# Recognition of a helical surface on TsaB by a minibinder

The surface covered by the binder was built mostly from helices, with aromatic and aliphatic side chains, exposed glycines and several polar and charged groups. It belonged to the tRNA threonylcarbamoyladenosine biosynthesis protein TsaB from Gammaproteobacteria, and a 63-residue minibinder met it with three helices and adjoining loops.

Target sequence: MTNILAIETSSVYCSIGLAKNKEIYIEHSQEENTHGKNIFGFIDNLLEKSQLEKEELDFIALSVGPGSFTGLRVGCSVAQGLAFGLQKKILPLSSLMVLAQTVFLEHKAKELFIVKEAHMNDLYVGKFIRKNNDIALPLINDTAIKKTELSDFISSDNKEAICSDCHEFLDYLIKPSLLETNNHAKGLLHLASYLDDKDARLKNPEEVYPAYLSGTDQWKRAK

Starting binder: MKKLKVLLKEIFKFFSKEEVIEFLKNLRKFFKKDSDNAKEFFKILREIFGGDEDFTFELVPEE

Here is the predicted structure of the unmutated complex.
């Protein structure tokens, strides 16, 4: 019986979820780049629909990046403010892991490459495997690479499933198995509900910040 | 607490003035019946923004 607020603002959409034990409630923006405008209204709506008081939340799950610079600032600041004011912890998770989890909820693939376009000639890359309860587990650390290095990660004759927004990447592959989806709060909620080590990952609000603020942010160094 | 202040300063460095005002308004509304921890969070925000006249009204918790 766990009540979770999920904040997924690493993409162009504001995606907020609430789990009241096993009951799932979602607010997902229709317009791009409206994170700051929508996020508090979405949270209020989810608490109302679920009939939860904000004090009944057990923790806040947060997608911390890589991703939208604007979206990550909004999501992180809201998560920190709510968690601090409510005396709750934050579950910080990679946005690539959340995307992989969203894909595993929508498709039957067992292994998945994530290839997301970053700034200019850079890519965010990850690889995930579906485990028990459809949990997405990383096979590699989140990595930023240059587009010219993509062949070191994915062979042109690759047969594994891929989620990518990079059109140049598609021309490289002989037989692409492309799955299209965006980061979604349902993926973040699923991880927060079923990840075996979630309690060990919980952090106080002052310990959580967007990936771009870390001293060793790999997606920044790839530039 | 001092570590949170430093982190929030870095995050808000890249907010526009309008974005900060909107965040503060919504956060204040969310904690309408203030907890002691919500009051502490607003104290941190006052330390960050307290020298800017445009934010003074927004930093006072609702009663």
């Amino acid at each position: 019986m766990t009540n979770i607020l999920a904040i997924e603002t690493s993409s162009v959409y504001c995606s907020i979820g609430l789990a009241k034990n096993k009951e799932i409630y979602i607010e997902h923006s229709q317009e791009e780049n409206t994170h700051g405008k929508n996020i508090f209204g979405f949270i209020d709506n989810l608490l109302e629909k679920s009939q939860l008081e904000k004090e009944e939340l057990d923790f806040i799950a947060l997608s911390v990046g890589p991703g939208s610079f604007t979206g990550l600032r909004v999501g992180c600041s809201v998560a920190q403010g709510l968690a601090f004011g409510l005396q709750k912890k934050i579950l910080p998770l990679s946005s690539l892991m959340v995307l992989a989890q969203t894909v595993f909820l929508e498709h039957k693939a067992k292994e998945l490459f994530i290839v997301k376009e970053a700034h200019m000639n850079d890519l965010y890359v990850g690889k995930f495997i579906r485990k028990n309860n459809d949990i997405a587990l990383p096979l590699i650390n989140d990595t930023a690479i240059k587009k010219t290095e993509l062949s070191d990660f994915i062979s042109s004759d690759n047969k594994e499933a891929i989620c990518s927004d990079c059109h140049e990447f598609l021309d490289y592959l002989i037989k692409p198995s492309l799955l299209e989806t965006n980061n979604h709060a349902k993926g973040l909620l699923h991880l927060a509900s079923y990840l075996d080590d979630k309690d060990a990952r919980l952090k106080n609000p002052e310990e959580v910040y967007p990936a771009y603020l870390s001293g060793t942010d790999q997606w920044k160094r790839a530039k | 607490m001092k570590k949170l202040k430093v982190l929030l300063k870095e995050i808000f460095k890249f907010f526009s003035k309008e974005e900060v005002i909107e965040f503060l308004k919504n956060l204040r509304k969310f904690f309408k019946k203030d907890s002691d921890n919500a009051k502490e969070f607003f104290k941190i925000l006052r330390e960050i923004f307290g020298g800017d006249e445009d934010f003074t009204f927004e930093l006072v918790p609702e009663e």

All structures here were modelled, and every effect on binding is a prediction rather than a measurement. Each variant was made from, and compared with, the best design up to that point, called the baseline. Mutations always refer to the binder.

## E10Q, N26R and L27V

In the binder's first helix, Glu10 rested against target Leu213. In the second, Asn26 and Leu27 both touched target Phe40, and Leu27 also covered Gly81. There was reason to expect that E10Q, N26R and L27V together made binding much weaker.

The variant could not be placed reliably on the target. Valine may have been too short to cover the glycine, or arginine too bulky beside the ring, but their effects could not be separated. The starting design remained the baseline.

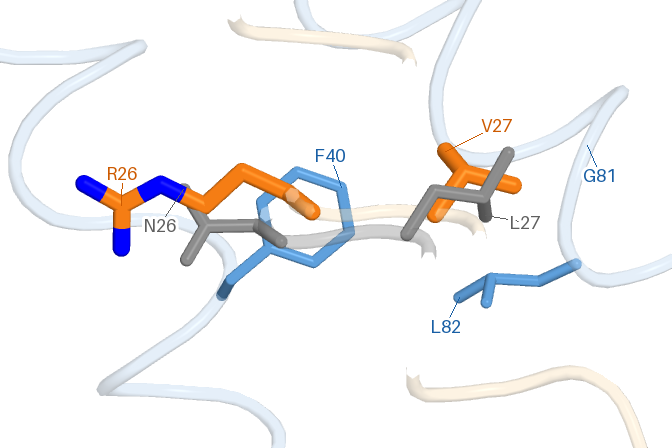
L27V and N26R near target Phe40, Gly81 and Leu82, with old side chains gray, new ones orange and target residues blue. The close-ups each come from a single predicted structure, whose polar contacts are dashed; a bond that most other predictions lack is treated as absent in the text.

## L7G and F31K

Binder Leu7, in the first helix, lay against target Gln80 and Tyr209, while the loop residue Phe31 met target Lys54, Leu82, Gly85 and Leu86. Checked in silico, L7G with F31K looked like a major downgrade.

No dependable complex emerged, and the pair was dropped. Glycine removes a side chain and destabilizes helices, and lysine would bring positive charge toward target Lys54; either could have contributed.

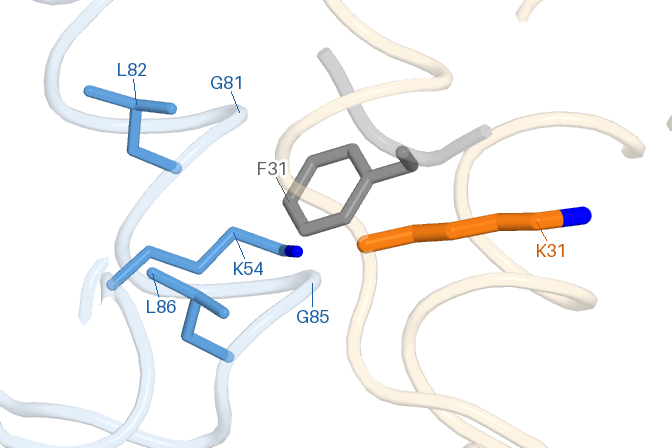
F31K beside target Lys54, Leu82, Gly85 and Leu86.

## L4F and L27F

Leu4, in the binder's first helix, touched target Phe84 and Glu206, and Leu27, in the second, touched target Phe40 and Gly81. For binding to the target, changing both to phenylalanine was predicted to be beneficial.

Phe4 kept the old partners and also reached target Gln80 and Pro205, while Phe27 retained those of its predecessor. Larger, flatter side chains probably filled the space better, although neither mutation could be credited alone. Both entered the baseline.

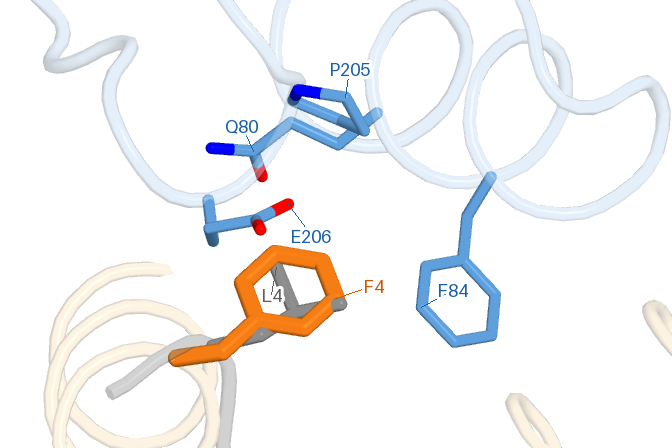
L4F among target Gln80, Phe84, Pro205 and Glu206.

## L7A

In this baseline, Leu7 of the binder's first helix leaned on target Tyr209. Modelling marked L7A as a mutation that made the design bind worse.

Alanine still touched the tyrosine, but a methyl group presumably buried less of the ring than leucine had. Leu7 was retained.

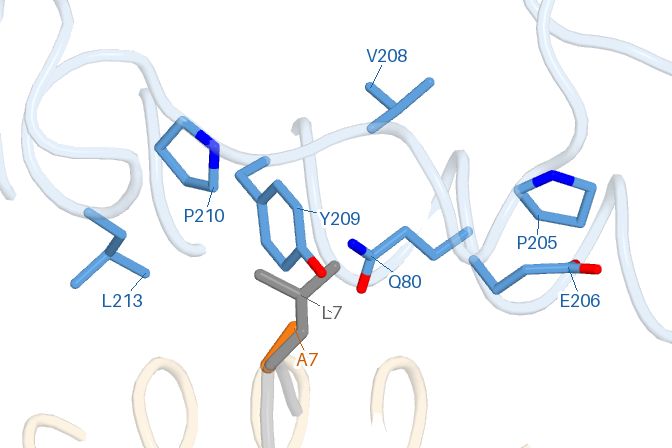
L7A with nearby target residues, including Gln80, Glu206 and Tyr209.

## F4Y

F4Y added a hydroxyl to the binder's first-helix ring that sat among target Gln80, Phe84, Pro205 and Glu206. The resulting complex was predicted to be much looser than that of the baseline.

Tyr4 formed a hydrogen bond to the backbone of target Gln80 but lost Pro205, and binder Leu7 gained contact with target Glu206. The new bond apparently did not repay the cost of desolvating and accommodating the hydroxyl. Phe4 stayed.

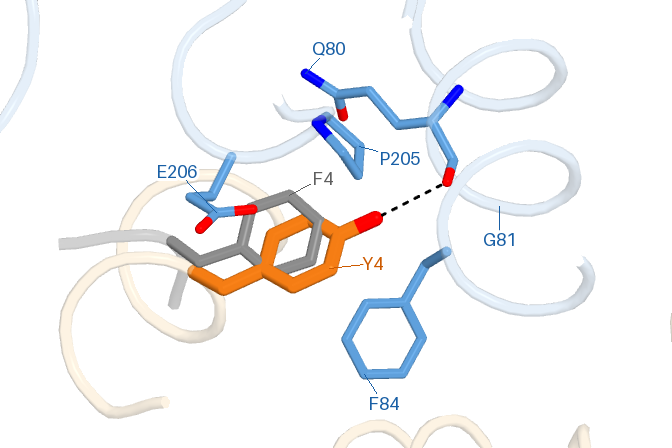
F4Y among target Gln80, Phe84, Pro205 and Glu206.

## N26V

Asn26, in the binder's second helix, lay against target Phe40. The models gave reason to expect much weaker binding with N26V.

They yielded no trustworthy arrangement of the two proteins, so contacts could not explain the loss. A branched, nonpolar side chain may have fitted this helical site poorly, even with an aromatic neighbour. Asparagine was kept.

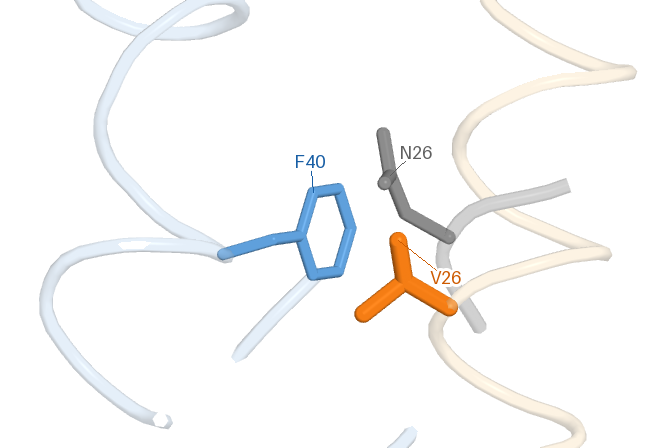
N26V next to target Phe40.

## F23L

Binder Phe23, also in the second helix, spanned target Phe40, Ser77 and Val78. Examined computationally, F23L looked like an upgrade.

Leu23 kept only Phe40, but binder Phe27 now reached target Val78 and Leu82, and binder Leu7 met target Glu206. Binder Phe30 and Phe31 lost target Ile43 and Lys54, respectively. The smaller residue plausibly gave Phe27, one helical turn away, room to settle. F23L was carried forward.

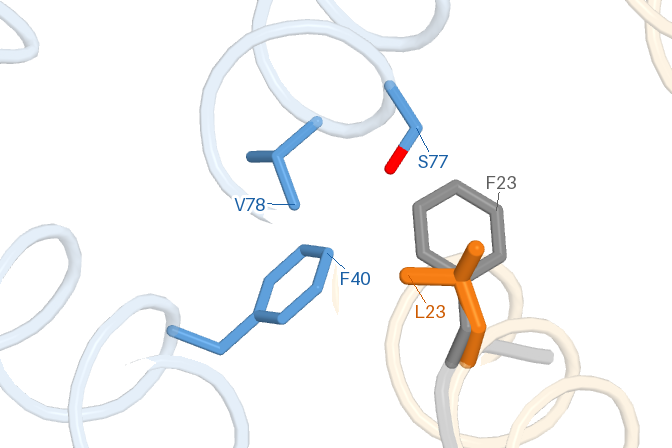
F23L facing target Phe40, Ser77 and Val78.

## F4H, L8A and F41V

In the binder's first helix, Phe4 contacted target Gln80, Phe84, Pro205 and Glu206, whereas Leu8 only grazed Gln80. Phe41, in the third, covered target Gly81 and Phe84. For binding, the combination of F4H, L8A and F41V was computed to be very harmful.

His4 held only Glu206, Ala8 had no persistent partner, and Val41 merely skimmed the surface. Binder Phe14 lost target Tyr212, although binder Asn37 gained a hydrogen bond to the backbone of target Gly85. Removing two rings from around target Phe84 was a likely cause, and the variant was discarded.

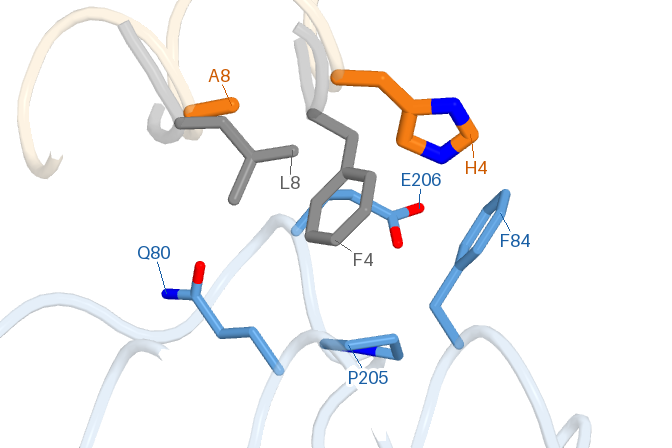
F4H and L8A near target Gln80, Phe84, Pro205 and Glu206.

## F30I and N37Q

Phe30, at the end of the binder's second helix, touched target Phe40, Leu47, Lys54 and Leu82. Asn37, in the third, touched target Gly85 and Gln87. With F30I and N37Q, the design was predicted to bind worse.

Ile30 fell short of Leu47, while Gln37 lay against target Phe84 and hydrogen-bonded to its backbone. Binder Phe31 regained target Lys54, but binder Phe14 and Phe27 lost target Tyr212 and Leu82, respectively. The lost packing may have outweighed the new bond. The baseline did not change.

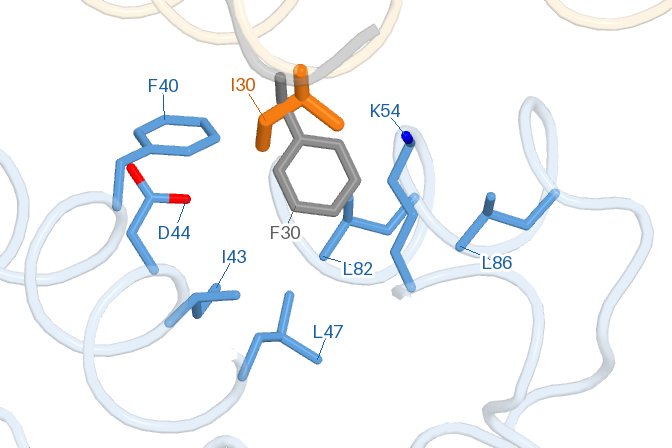
F30I with surrounding target residues, including Phe40, Leu47, Lys54 and Leu82.

## F27H

From the binder's second helix, Phe27 covered target Phe40, Val78, Gly81 and Leu82. The complex bearing F27H was expected to be far looser than the baseline complex.

No reliable binding geometry was found. Histidine is smaller and more polar, and this nonpolar patch probably offered its nitrogens little in exchange for water. Phe27 remained.

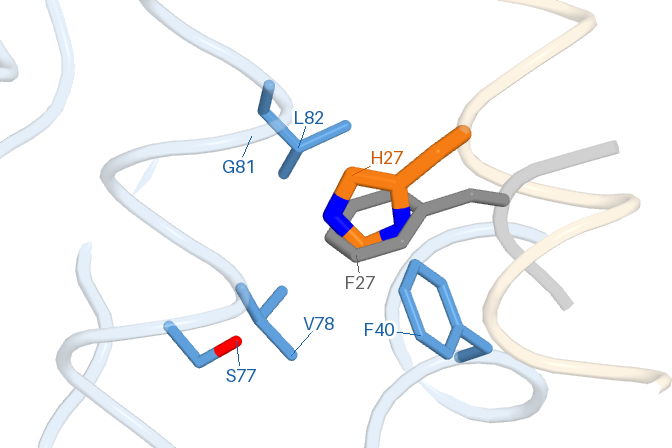
F27H over target Phe40, Val78, Gly81 and Leu82.

## F4L, F31K and A38M

Binder Phe4 sat among target Gln80, Phe84, Pro205 and Glu206. The binder's loop residue Phe31 covered target Leu82, Gly85 and Leu86, and its third-helix Ala38 brushed Gly85. There was reason to expect that F4L, F31K and A38M greatly weakened binding.

The variant had no well-defined placement and was set aside. Leucine at position 4 had been compatible with the starting complex, so suspicion fell more on the charge at 31 or the bulk at 38, though neither was isolated.

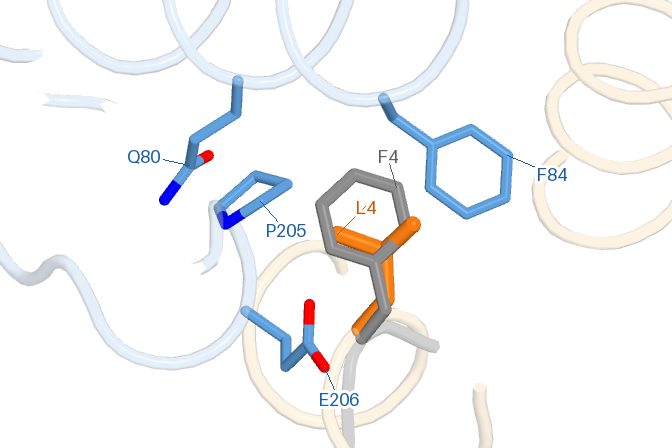
F4L among target Gln80, Phe84, Pro205 and Glu206.

## M1D, N37Q and E40K

The binder's terminal Met1 and third-helix Glu40 both touched target Phe84, and its Asn37 met target Gly85 and Gln87. In silico, M1D, N37Q and E40K together looked like an improvement.

Asp1 and Lys40 made only glancing contact with Phe84. Gln37 kept the old partners, reached Phe84 and hydrogen-bonded to its backbone. The longer amide offered a plausible explanation, but the altered charges could also have mattered. All three joined the baseline.

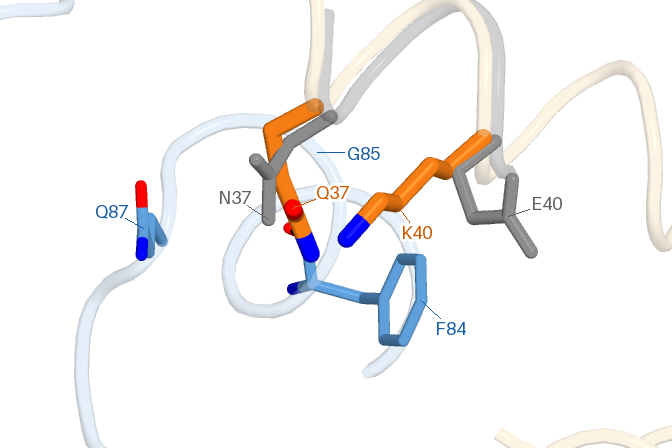
N37Q and E40K near target Phe84, Gly85 and Gln87.

## E19W, Q37L and A38R

Glu19, in the binder's second helix, formed a salt bridge with target Arg73. In the third, Gln37 bonded to the backbone of target Phe84 and touched Gly85 and Gln87, while Ala38 just reached Gly85. For binding, E19W, Q37L and A38R were predicted to be severely harmful.

The modelled complex was too uncertain to interpret. The mutations removed the groups behind both polar interactions and added bulk close to the target backbone, any of which might have been costly. None was kept.

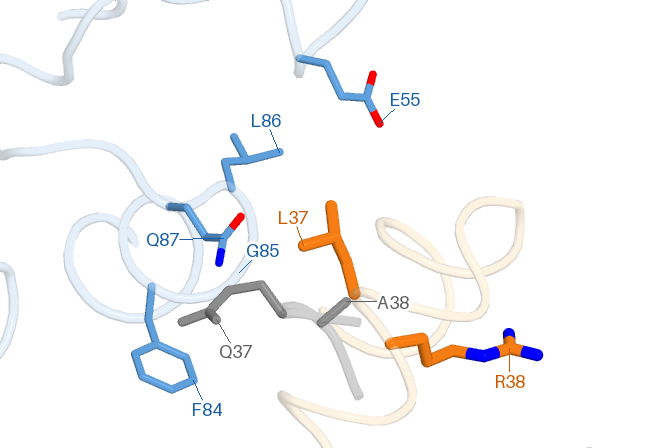
Q37L and A38R near target Glu55, Phe84, Gly85 and Gln87.

## E10N

Glu10, in the binder's first helix, now had only marginal contact with target Leu213. The prediction for E10N was poorer binding.

Asn10 grazed target Trp219 instead; binder Leu7 gained target Gln80, and binder Lys3 lost target Glu206. These shifts did not clearly explain the result, though asparagine's low helix propensity might. Glu10 was retained.

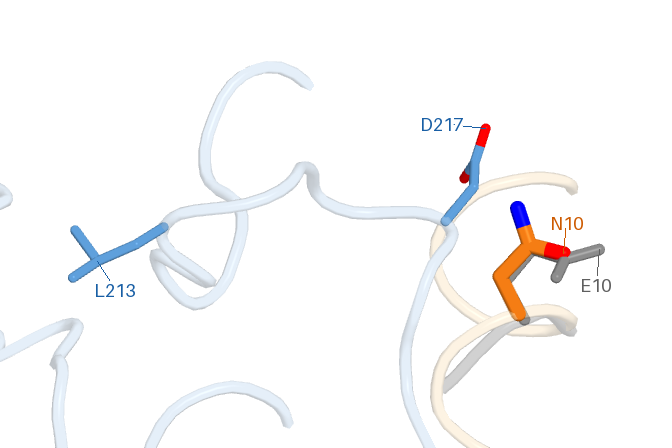
E10N near target Leu213 and Asp217.

## F30I

Phe30, closing the binder's second helix, contacted target Phe40, Leu47, Lys54, Leu82 and Leu86. With F30I alone, the modelled complex was likely looser than with the baseline.

Ile30 kept Phe40, Lys54 and Leu82, with a hydrogen bond from its backbone to Lys54, but missed Leu47 and Leu86. Isoleucine seemed too short to span the patch, which could also account for its earlier result alongside N37Q. Phe30 stayed.

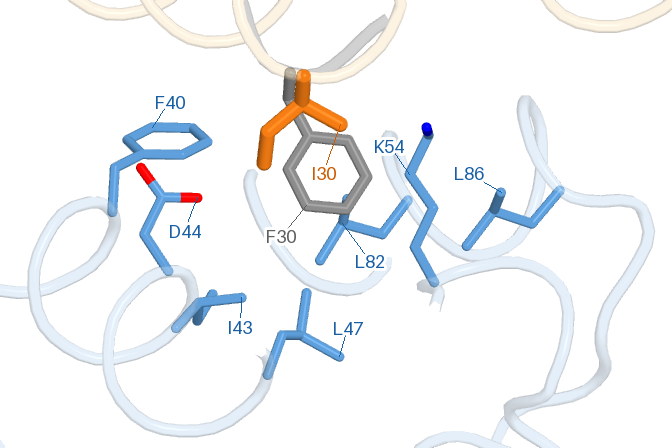
F30I facing target Phe40, Leu47, Lys54, Leu82 and Leu86.

## The resulting design

The best design carried M1D, L4F, F23L, L27F, N37Q and E40K. It was predicted to bind far better than the starting design, and its interface was modelled with confidence.

Final binder: DKKFKVLLKEIFKFFSKEEVIELLKNFRKFFKKDSDQAKKFFKILREIFGGDEDFTFELVPEE

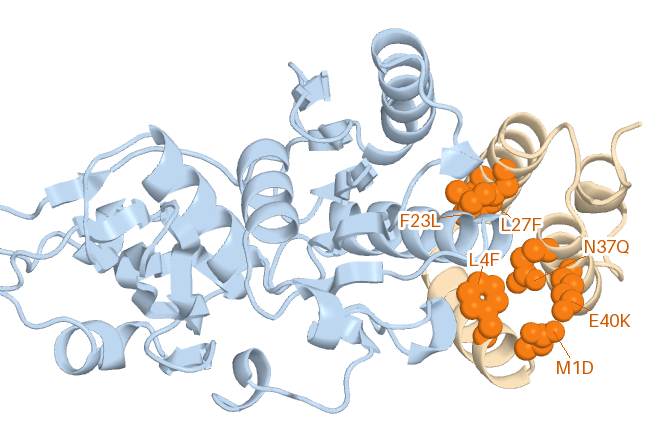
The whole final complex, with the target pale blue, the binder pale orange and side chains that differ from the start as orange spheres.

## What this surface asked of a binder

The predictions favored nonpolar rings around the target helix bearing Gly81, Phe84 and Gly85. Single mutations supported phenylalanine at binder position 4, between target Phe84 and Pro205; at 27, over Gly81; and at 30, reaching Leu47. Binder Phe31 and Phe41 were changed only in combinations, so their case was less direct. Binder Ile11, Phe14, Phe15 and Ile44 extended the interface but went untested.

Size had to suit the site: leucine was preferred to phenylalanine at binder position 23 and to alanine at 7. Among the binder's polar residues, the predictions favored keeping Glu10 and Asn26. With less certainty, they also favored Glu19 opposite target Arg73 and Gln37 within reach of the target Phe84 backbone.

The changes to avoid, by the same predictions, were polar rings at 4 or 27, shorter side chains at 7 or 30, valine at 26 and, probably, lysine at 31. An added hydrogen bond was no assurance of better predicted binding when nonpolar packing was lost along with it.